The target was a YCII-related domain-containing protein.

Target sequence: MLFMLRFYDKPDTFALRQRLLPAHLAWLESRKQSIKLAGSLRAEPDGNPDGACWLVEAENFAGAERCYLDDPFWVEGMRERVEVRSLSKAFDGKVEV

Starting binder sequence: SFEEAIELARRYAEEGDFGAAFRILIRWFAYGEPEDAKEIMRVIHENRDKMTPEERRFFYAFVEEASKYFPEYKKIYEEFIND

Co-folded model of the target and the binder:
């Protein structure tokens, strides 16, 4: 099953984010079988990130809701909250971005 | 204190609890001095035979990413990949 996760970051966390980024990237790499896409969100393309969007493959909602709990960004309190939604593709084919 | 942190990281790594060891490393990497974080990295590396493949992938990816963003970690990364 596919799930979309939408993270909202706490304000004034960019300095912490940059210090945690190596651990976060290494953590994402170790989860690339289930976390199919991970990207930062910005209000402006050249602005600082204020959240993230992930595409996650999990068995059920419980799996999707557990998948980020060990992420350094979550563990160190950079994320304010997350929304989890089941996602259906409009087309069956693989998407390249 | 750092002395308490590295003692705990050593114990966790020797026991094979790399999740706990990595949490200590990440916090000292983010908030502490580079030389302190490097000592924790060496303790973890010394116990690498006890890691699962997933734990090895995470640890060496972390040190590699650290070396890309922070030049002070390039030497220790090269030491690890040549060891």
């Amino acid at each position: 099953m596919l799930f979309m996760l939408r993270f909202y970051d706490k304000p004034d966390t960019f300095a912490l984010r940059q210090r945690l980024l190596p651990a976060h990237l290494a953590w994402l790499e170790s989860r690339k079988q289930s976390i199919k896409l991970a990207g930062s969100l910005r209000a402006e393309p050249d602005g600082n990130p204020d959240g993230a969007c992930w595409l996650v493959e999990a068995e059920n909602f419980a799996g999707a809701e557990r998948c980020y709990l060990d992420d350094p960004f979550w563990v160190e309190g950079m994320r304010e909250r997350v929304e989890v939604r089941s996602l259906s593709k409009a087309f069956d084919g693989k998407v390249e971005v | 204190s750092f002395e308490e942190a590295i003692e705990l990281a050593r114990r966790y790594a020797e026991e094979g609890d790399f999740g706990a060891a990595f949490r200590i490393l990440i916090r000292w990497f983010a908030y502490g001095e580079p030389e302190d974080a490097k000592e924790i990295m060496r303790v973890i590396h010394e116990n690498r035979d006890k890691m699962t493949p997933e734990e090895r992938r995470f640890f060496y990816a972390f040190v590699e990413e650290a070396s890309k963003y922070f030049p002070e970690y390039k030497k220790i990364y090269e030491e690890f990949i040549n060891d």

All structures and binding outcomes described here were predicted by computation, not measured.

The first design combined Arg27Asn and Ala30Met and, as modelled, was a large loss for binding against the reference (the best design so far, initially the starting binder). Binder Arg27 had formed a salt bridge with target Glu76, and binder Ala30 a backbone hydrogen bond to target Arg19. Asparagine cannot supply that charge and methionine needs more room, but the variant could not be placed reliably, so its contacts were unknown.

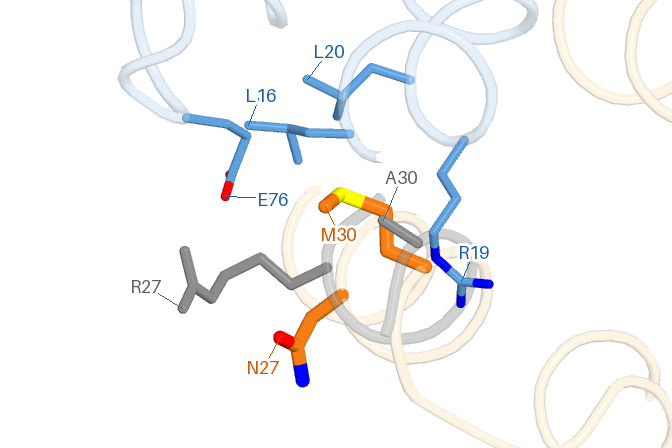
Ala30Met and Arg27Asn near target Arg19, Leu20 and Glu76, with old side chains gray, new ones orange and target residues blue. In every panel, a dashed line is a polar contact in that particular model; the discussion ignores those that don't recur across predictions.

Per the model, Ala30Val, Tyr69Trp and Phe70Trp probably lowered affinity sharply. Binder Val30 touched target Arg19 and Leu20 but lacked the alanine's backbone hydrogen bond. Binder Trp69 kept target Leu21 and lost Leu25, while binder Trp70 stayed against target Pro22. Binder Tyr31 also lost target Leu16 and Glu76, suggesting that the added bulk had disturbed the fit.

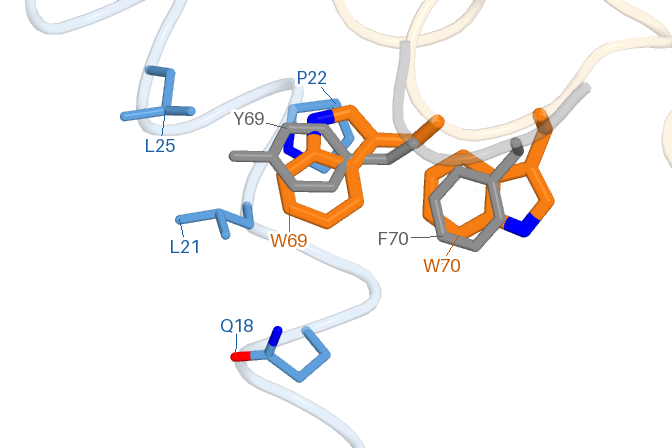
Tyr69Trp and Phe70Trp near target Leu21, Pro22 and Leu25.

Ala30Glu with Phe62Arg left a much weaker predicted binder, with no dependable binding position. Binder Phe62 had rested against target Pro22 and Ala23, a nonpolar patch that offers arginine no counter-charge. A glutamate at binder position 30 may also have been too large for the space beside target Arg19.

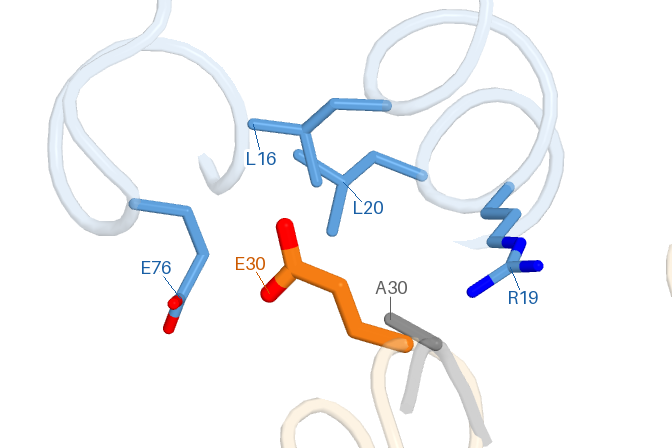
Ala30Glu, overlaid on the reference pose, near target Leu16, Arg19, Leu20 and Glu76.

In the prediction, Trp28Phe, Phe58Asp and Ser67Trp were a major loss for binding, and the complex was poorly defined. Of the three binder residues replaced, only Phe58 had made steady target contacts, with Ala26 and Trp27. A short, charged aspartate would cover that hydrophobic surface poorly, although the other edits could have affected the binder's own fold.

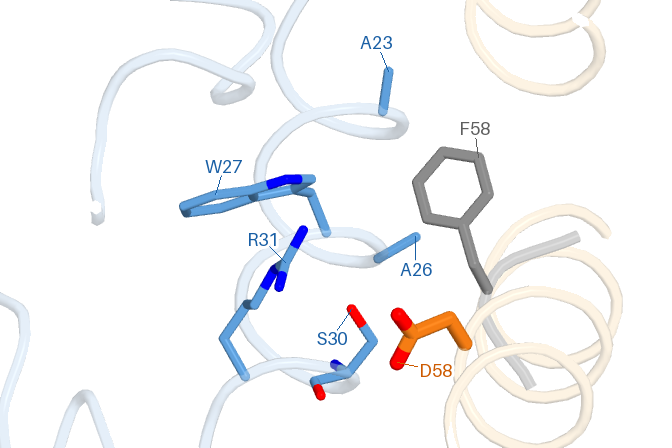
Phe58Asp near target Ala23, Ala26 and Trp27.

According to the model, Ala30His, Phe62Tyr and Ala66Asp probably reduced affinity greatly. Binder Ala30 had bonded to target Arg19, binder Phe62 had covered target Pro22 and Ala23, and binder Ala66 had just grazed that proline. Histidine added bulk and aspartate brought charge near a nonpolar ring, whereas tyrosine preserved the aromatic shape. With the new arrangement uncertain, their effects could not be separated.

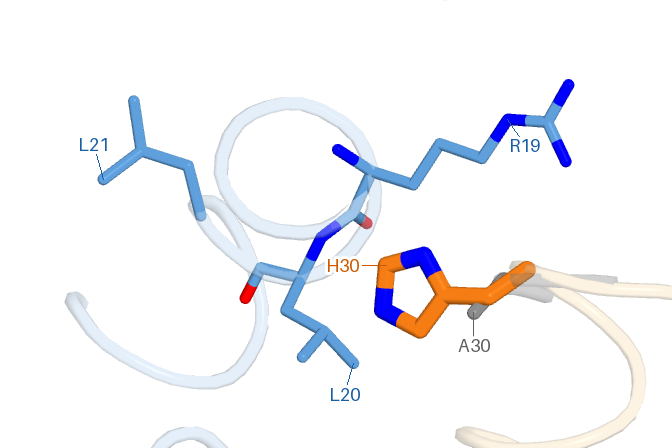
Ala30His, overlaid on the reference pose, near target Arg19, Leu20 and Leu21.

Gly19Lys with Glu65Leu gave a stronger predicted binder. Binder Gly19 had made no lasting target contact, whereas Lys19 formed a salt bridge with target Asp70. Binder Leu65 kept the glutamate's contacts with target Pro22 and Leu25 and added Ala26, plausibly a better match for this nonpolar patch. Elsewhere, binder Arg23 gained target Val75 and binder Phe29 gained target Arg19, though binder Tyr31 lost its hydrogen bond to target Glu76. Both edits were carried forward, and this design became the reference.

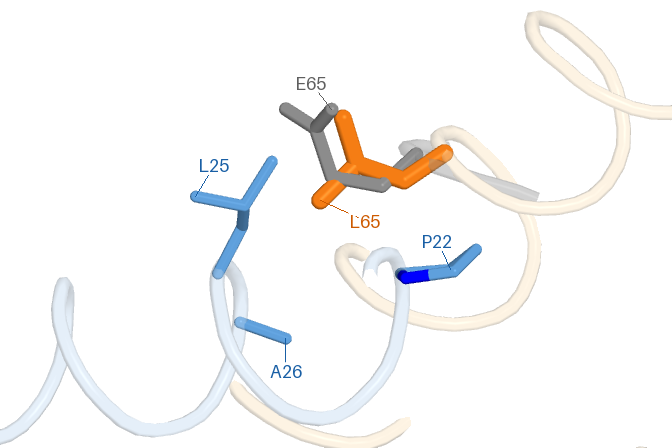
Glu65Leu near target Pro22, Leu25 and Ala26.

As computed, Phe29Leu, Ala30Pro and Phe70Ala were a severe loss for binding, leaving the binder's placement unresolved. In the reference, binder Phe29 and Phe70 both lay against target Arg19 and Pro22, with the Phe29 backbone bonded to Arg19, and binder Ala30 touched target Leu20. Proline may have distorted the binder's second helix, while alanine removed the ring from the loop at position 70.

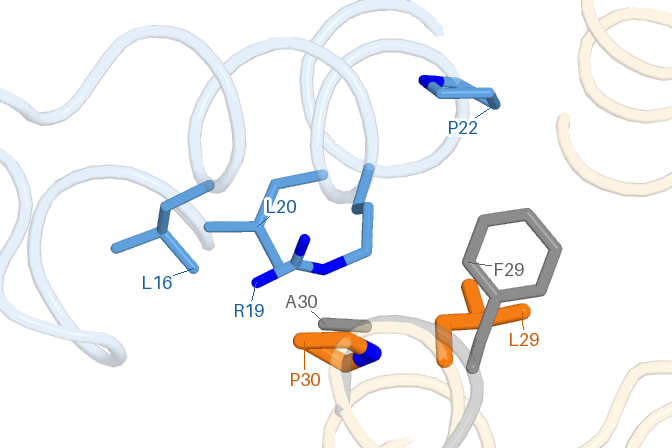
Ala30Pro and Phe29Leu near target Arg19, Leu20 and Pro22.

Per the model, Phe58Asp, Leu65Ile and Phe70Tyr probably weakened affinity substantially. No trustworthy complex emerged. Aspartate again replaced the binder ring that had covered target Ala26 and Trp27, a plausible cause. Isoleucine also changed the shape presented to target Pro22, Leu25 and Ala26, and tyrosine added a hydroxyl near target Arg19.

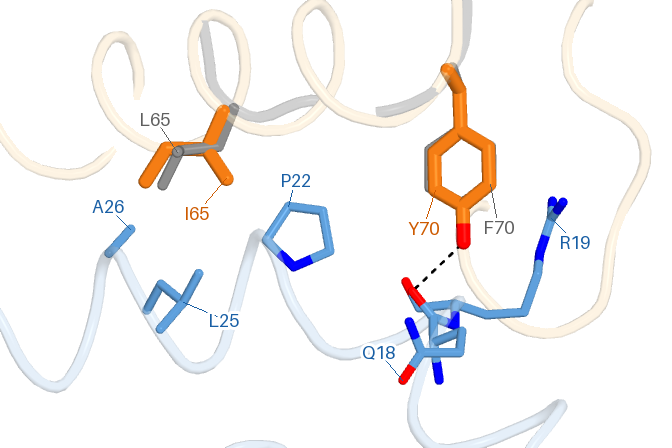
Leu65Ile and Phe70Tyr near target Arg19, Pro22, Leu25 and Ala26.

Lys19Gly with Leu65Ala left a weaker predicted binder. Glycine at binder position 19 gave up the salt bridge with target Asp70, and binder Ala65 reached only target Pro22, losing Leu25 and Ala26. The result supported the value of the lysine and leucine as a pair without showing which mattered more.

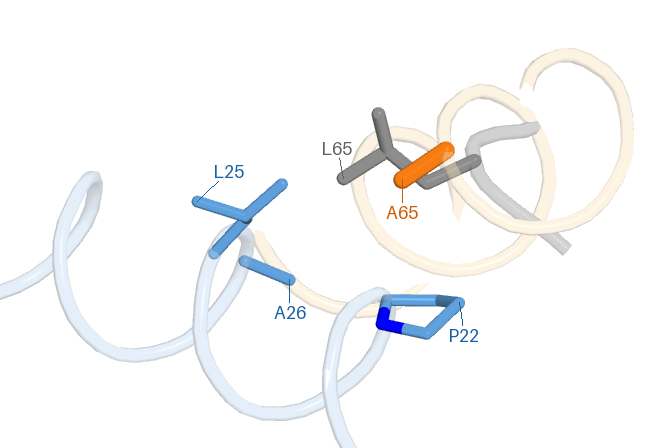
Leu65Ala near target Pro22, Leu25 and Ala26.

In the modelling, Ala30Gly, Ala61Gln and Tyr69Val were a large loss for binding, and no bound geometry could be trusted. Binder Ala30 had touched target Leu20, binder Ala61 target Ala26, and binder Tyr69 target Leu21 and Leu25. Glycine removes the methyl group and tends to loosen helices, glutamine may have crowded its site, and valine was probably too short to span both leucines.

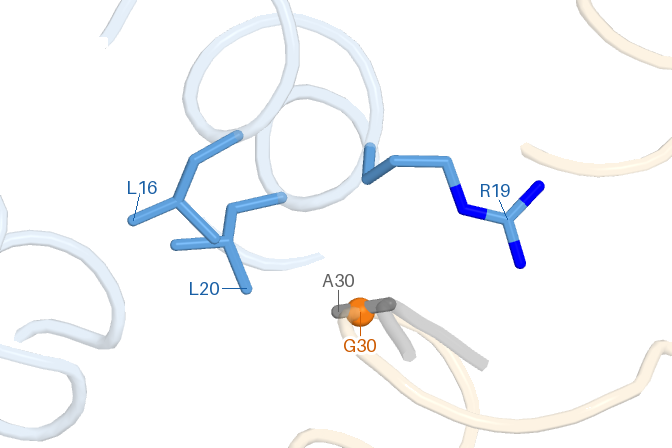
Ala30Gly near target Leu16, Arg19 and Leu20.

The model indicated that Phe58Ile and Phe70Gln probably cut affinity steeply. Binder Ile58 touched target Ser30 instead of Ala26 and Trp27, and binder Gln70 held neither target Arg19 nor Pro22. Binder Phe29 also lost its interactions with target Arg19, and binder Tyr69 shifted from target Leu25 to Pro22. The two rings appeared to help seat the binder, a role that these replacements did not fill.

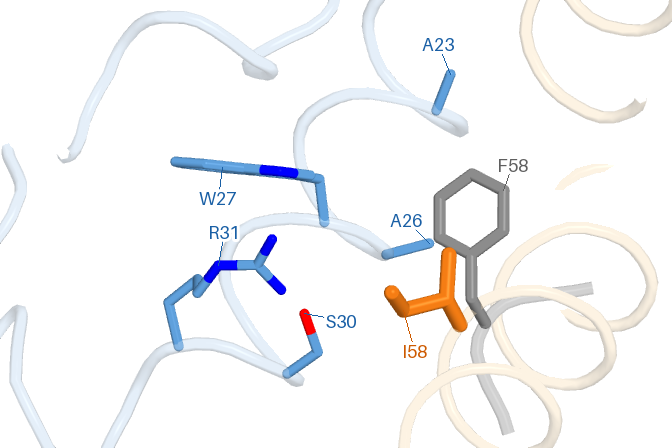
Phe58Ile near target Ala26, Trp27 and Ser30.

Lys19Glu, Ala66Ile and Phe70Leu produced a far weaker predicted binder. Binder Glu19 put a negative charge close to target Asp70, replacing the salt bridge with likely repulsion. Binder Ile66 made firmer contact with target Pro22, but binder Leu70 had no steady partner. Binder Phe29 lost target Arg19 and binder Leu65 lost target Ala26. New contacts from binder Glu54 to target Arg31 and binder Phe58 to target Ala23 apparently did not compensate.

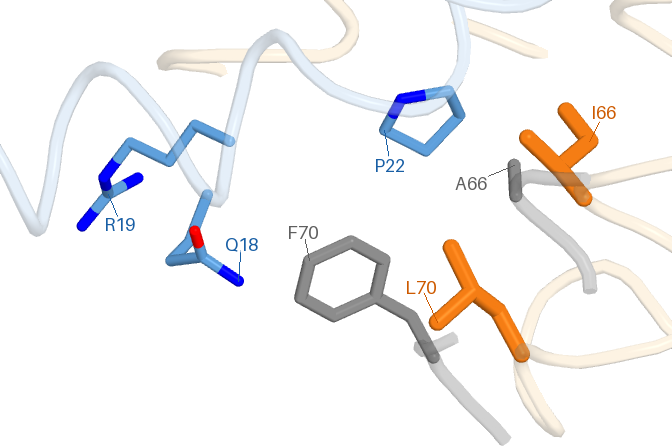
Phe70Leu and Ala66Ile near target Gln18, Arg19 and Pro22.

As predicted by the model, Arg23Lys, Ile26Asp and Phe70Tyr were a heavy loss for binding. The binder's position was indeterminate. Binder Ile26 had sat against target Ala23 and Pro72, where burying an aspartate would probably be costly. The milder edits altered binder residues that had touched target Val75 (Arg23) and target Arg19 and Pro22 (Phe70), and could also have contributed.

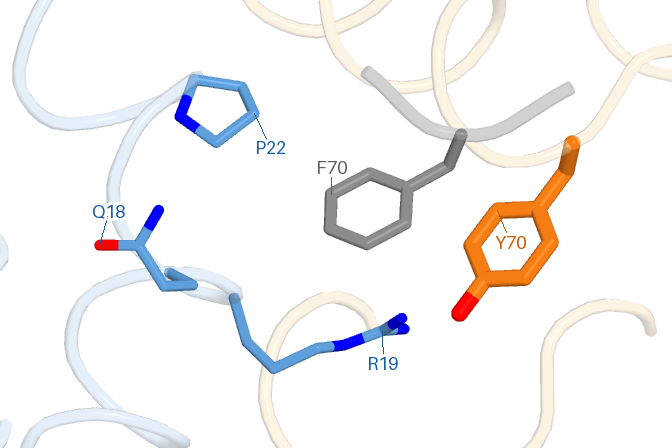
Phe70Tyr, overlaid on the reference pose, near target Gln18, Arg19 and Pro22.

Per the model, Arg23Lys, Ile26Val and Phe62Glu probably lowered affinity a great deal, again without a credible complex. Valine offered less reach toward target Ala23 and Pro72, and glutamate replaced the binder ring over target Pro22 and Ala23. Together with the earlier arginine, this suggested that binder position 62 disfavored charge of either sign, although neither edit was made alone.

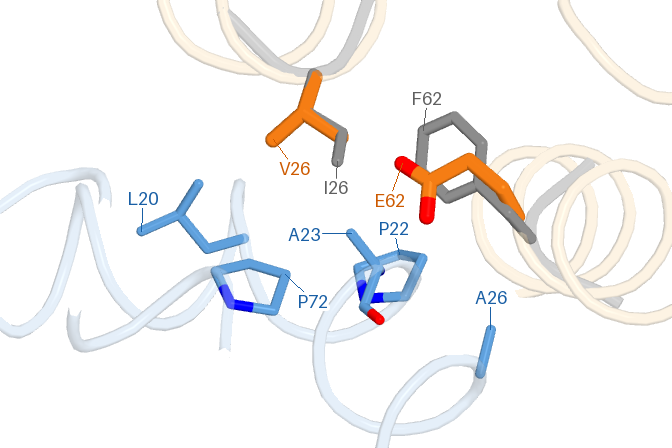
Phe62Glu and Ile26Val, overlaid on the reference pose, near target Pro22, Ala23 and Pro72.

Arg27Ala, Ala30Leu and Tyr31Met left a much weaker predicted binder. Binder Ala27 lost the salt bridge with target Glu76, and binder Met31 did not keep target Leu16. Binder Leu30 reached target Arg19 and Glu76 as well as Leu20, but binder Arg23 lost target Val75 and binder Tyr69 exchanged target Leu25 for Pro22. The leucine may have wedged the surfaces apart, adding to the cost of the missing charge pair.

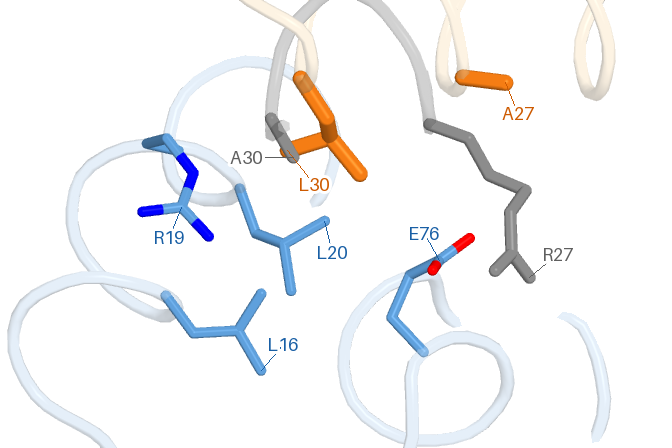
Ala30Leu and Arg27Ala near target Arg19, Leu20 and Glu76.

As modelled, Ala30Ile, Phe62His and Phe70Tyr were a major loss for binding. Binder Ile30 touched target Arg19, Leu20 and Glu76, while its neighbors Phe29 and Tyr31 lost side-chain contact with target Arg19 and Leu16, respectively, again suggesting crowding. Binder His62 retained target Pro22 and Ala23. Binder Tyr70 kept target Arg19 and hydrogen-bonded to the backbone of target Gln18, but lost Pro22.

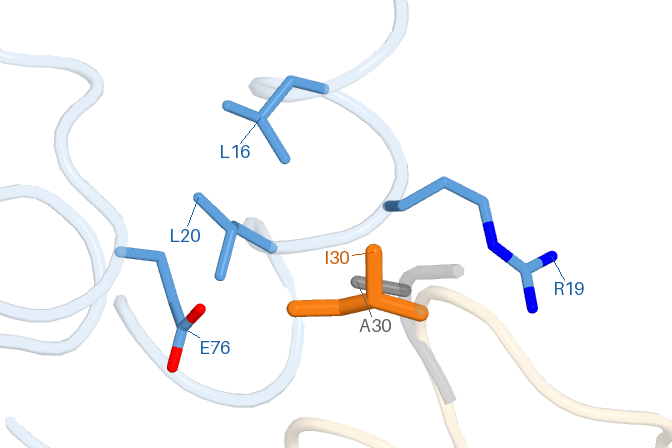
Ala30Ile near target Leu16, Arg19, Leu20 and Glu76.

According to the model, Phe29Trp, Leu65Phe and Tyr69Phe probably reduced affinity sharply. Binder Trp29 stayed against target Pro22 and traded packing with target Arg19 for an additional hydrogen bond to its backbone. Binder Phe65 kept all of the leucine's partners, and binder Phe69 added target Pro22 to Leu21 and Leu25. These contacts did not explain the decline.

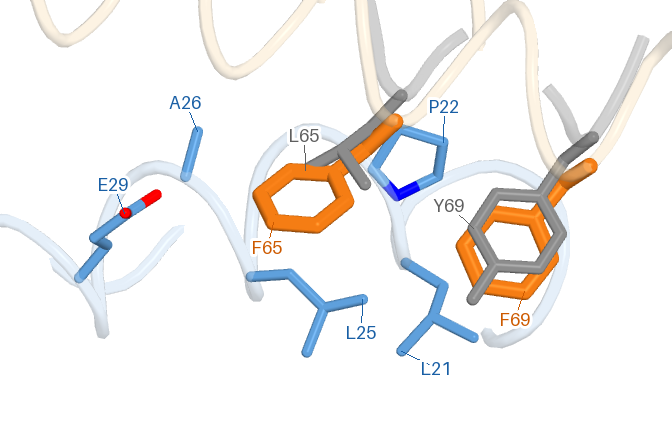
Leu65Phe and Tyr69Phe near target Leu21, Pro22, Leu25 and Ala26.

Phe29Ala, Tyr31Leu and Phe62Tyr gave a stronger predicted binder. Binder Ala29 and Leu31 only brushed target Arg19, giving up the larger residues' contacts, while binder Tyr62 kept target Pro22 and Ala23. Binder Ala30 regained its backbone hydrogen bond to target Arg19 and reached Glu76. Binder Ala66 settled against target Pro22, although binder Ala61 lost target Ala26. The smaller side chains may have allowed a closer approach, but no edit was isolated. All three were carried forward.

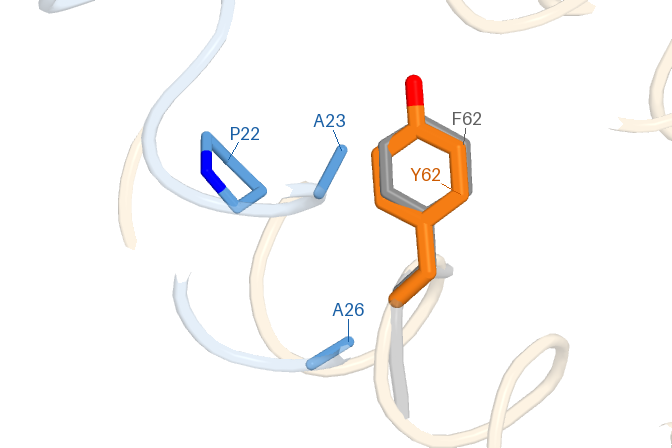
Phe62Tyr near target Pro22, Ala23 and Ala26.

This design was the best overall, carrying Gly19Lys, Phe29Ala, Tyr31Leu, Phe62Tyr and Glu65Leu. Its interface was modelled with confidence, and its predicted binding was far better than that of the starting binder.

Final binder sequence: SFEEAIELARRYAEEGDFKAAFRILIRWAALGEPEDAKEIMRVIHENRDKMTPEERRFFYAYVELASKYFPEYKKIYEEFIND

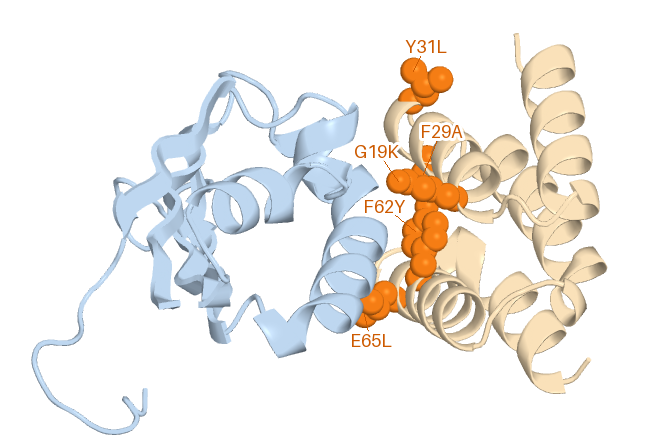
The whole final complex, with the target pale blue, the binder pale orange and side chains that differ from the start as orange spheres.

The predictions favored nonpolar coverage of the target helix around Pro22. Binder Phe58 covered target Ala26 and Trp27, and an uncharged aromatic residue at binder position 62, finally tyrosine, covered target Pro22 and Ala23. Binder Leu65 and Tyr69 shared target Pro22 and Leu25, with binder Ala66 also against the proline. Binder Ile26 met target Ala23 and Pro72, and binder Phe70 lay against target Gln18, Arg19 and Pro22. Positive side chains suited the acidic residues nearby, with binder Lys19 and Arg23 pairing with target Asp70, and binder Arg27 with target Glu76. Beside target Arg19 and Leu20, the predictions favored alanine at binder position 30, while positions 29 and 31 did not need aromatic rings.

The predictions disfavored designs that placed charge at binder positions 26, 58 or 62, put an acid opposite target Asp70, or replaced binder Arg27, Ala30, Phe58 or Phe70. Because every design combined edits, these preferences were inferred from recurring patterns rather than from single substitutions.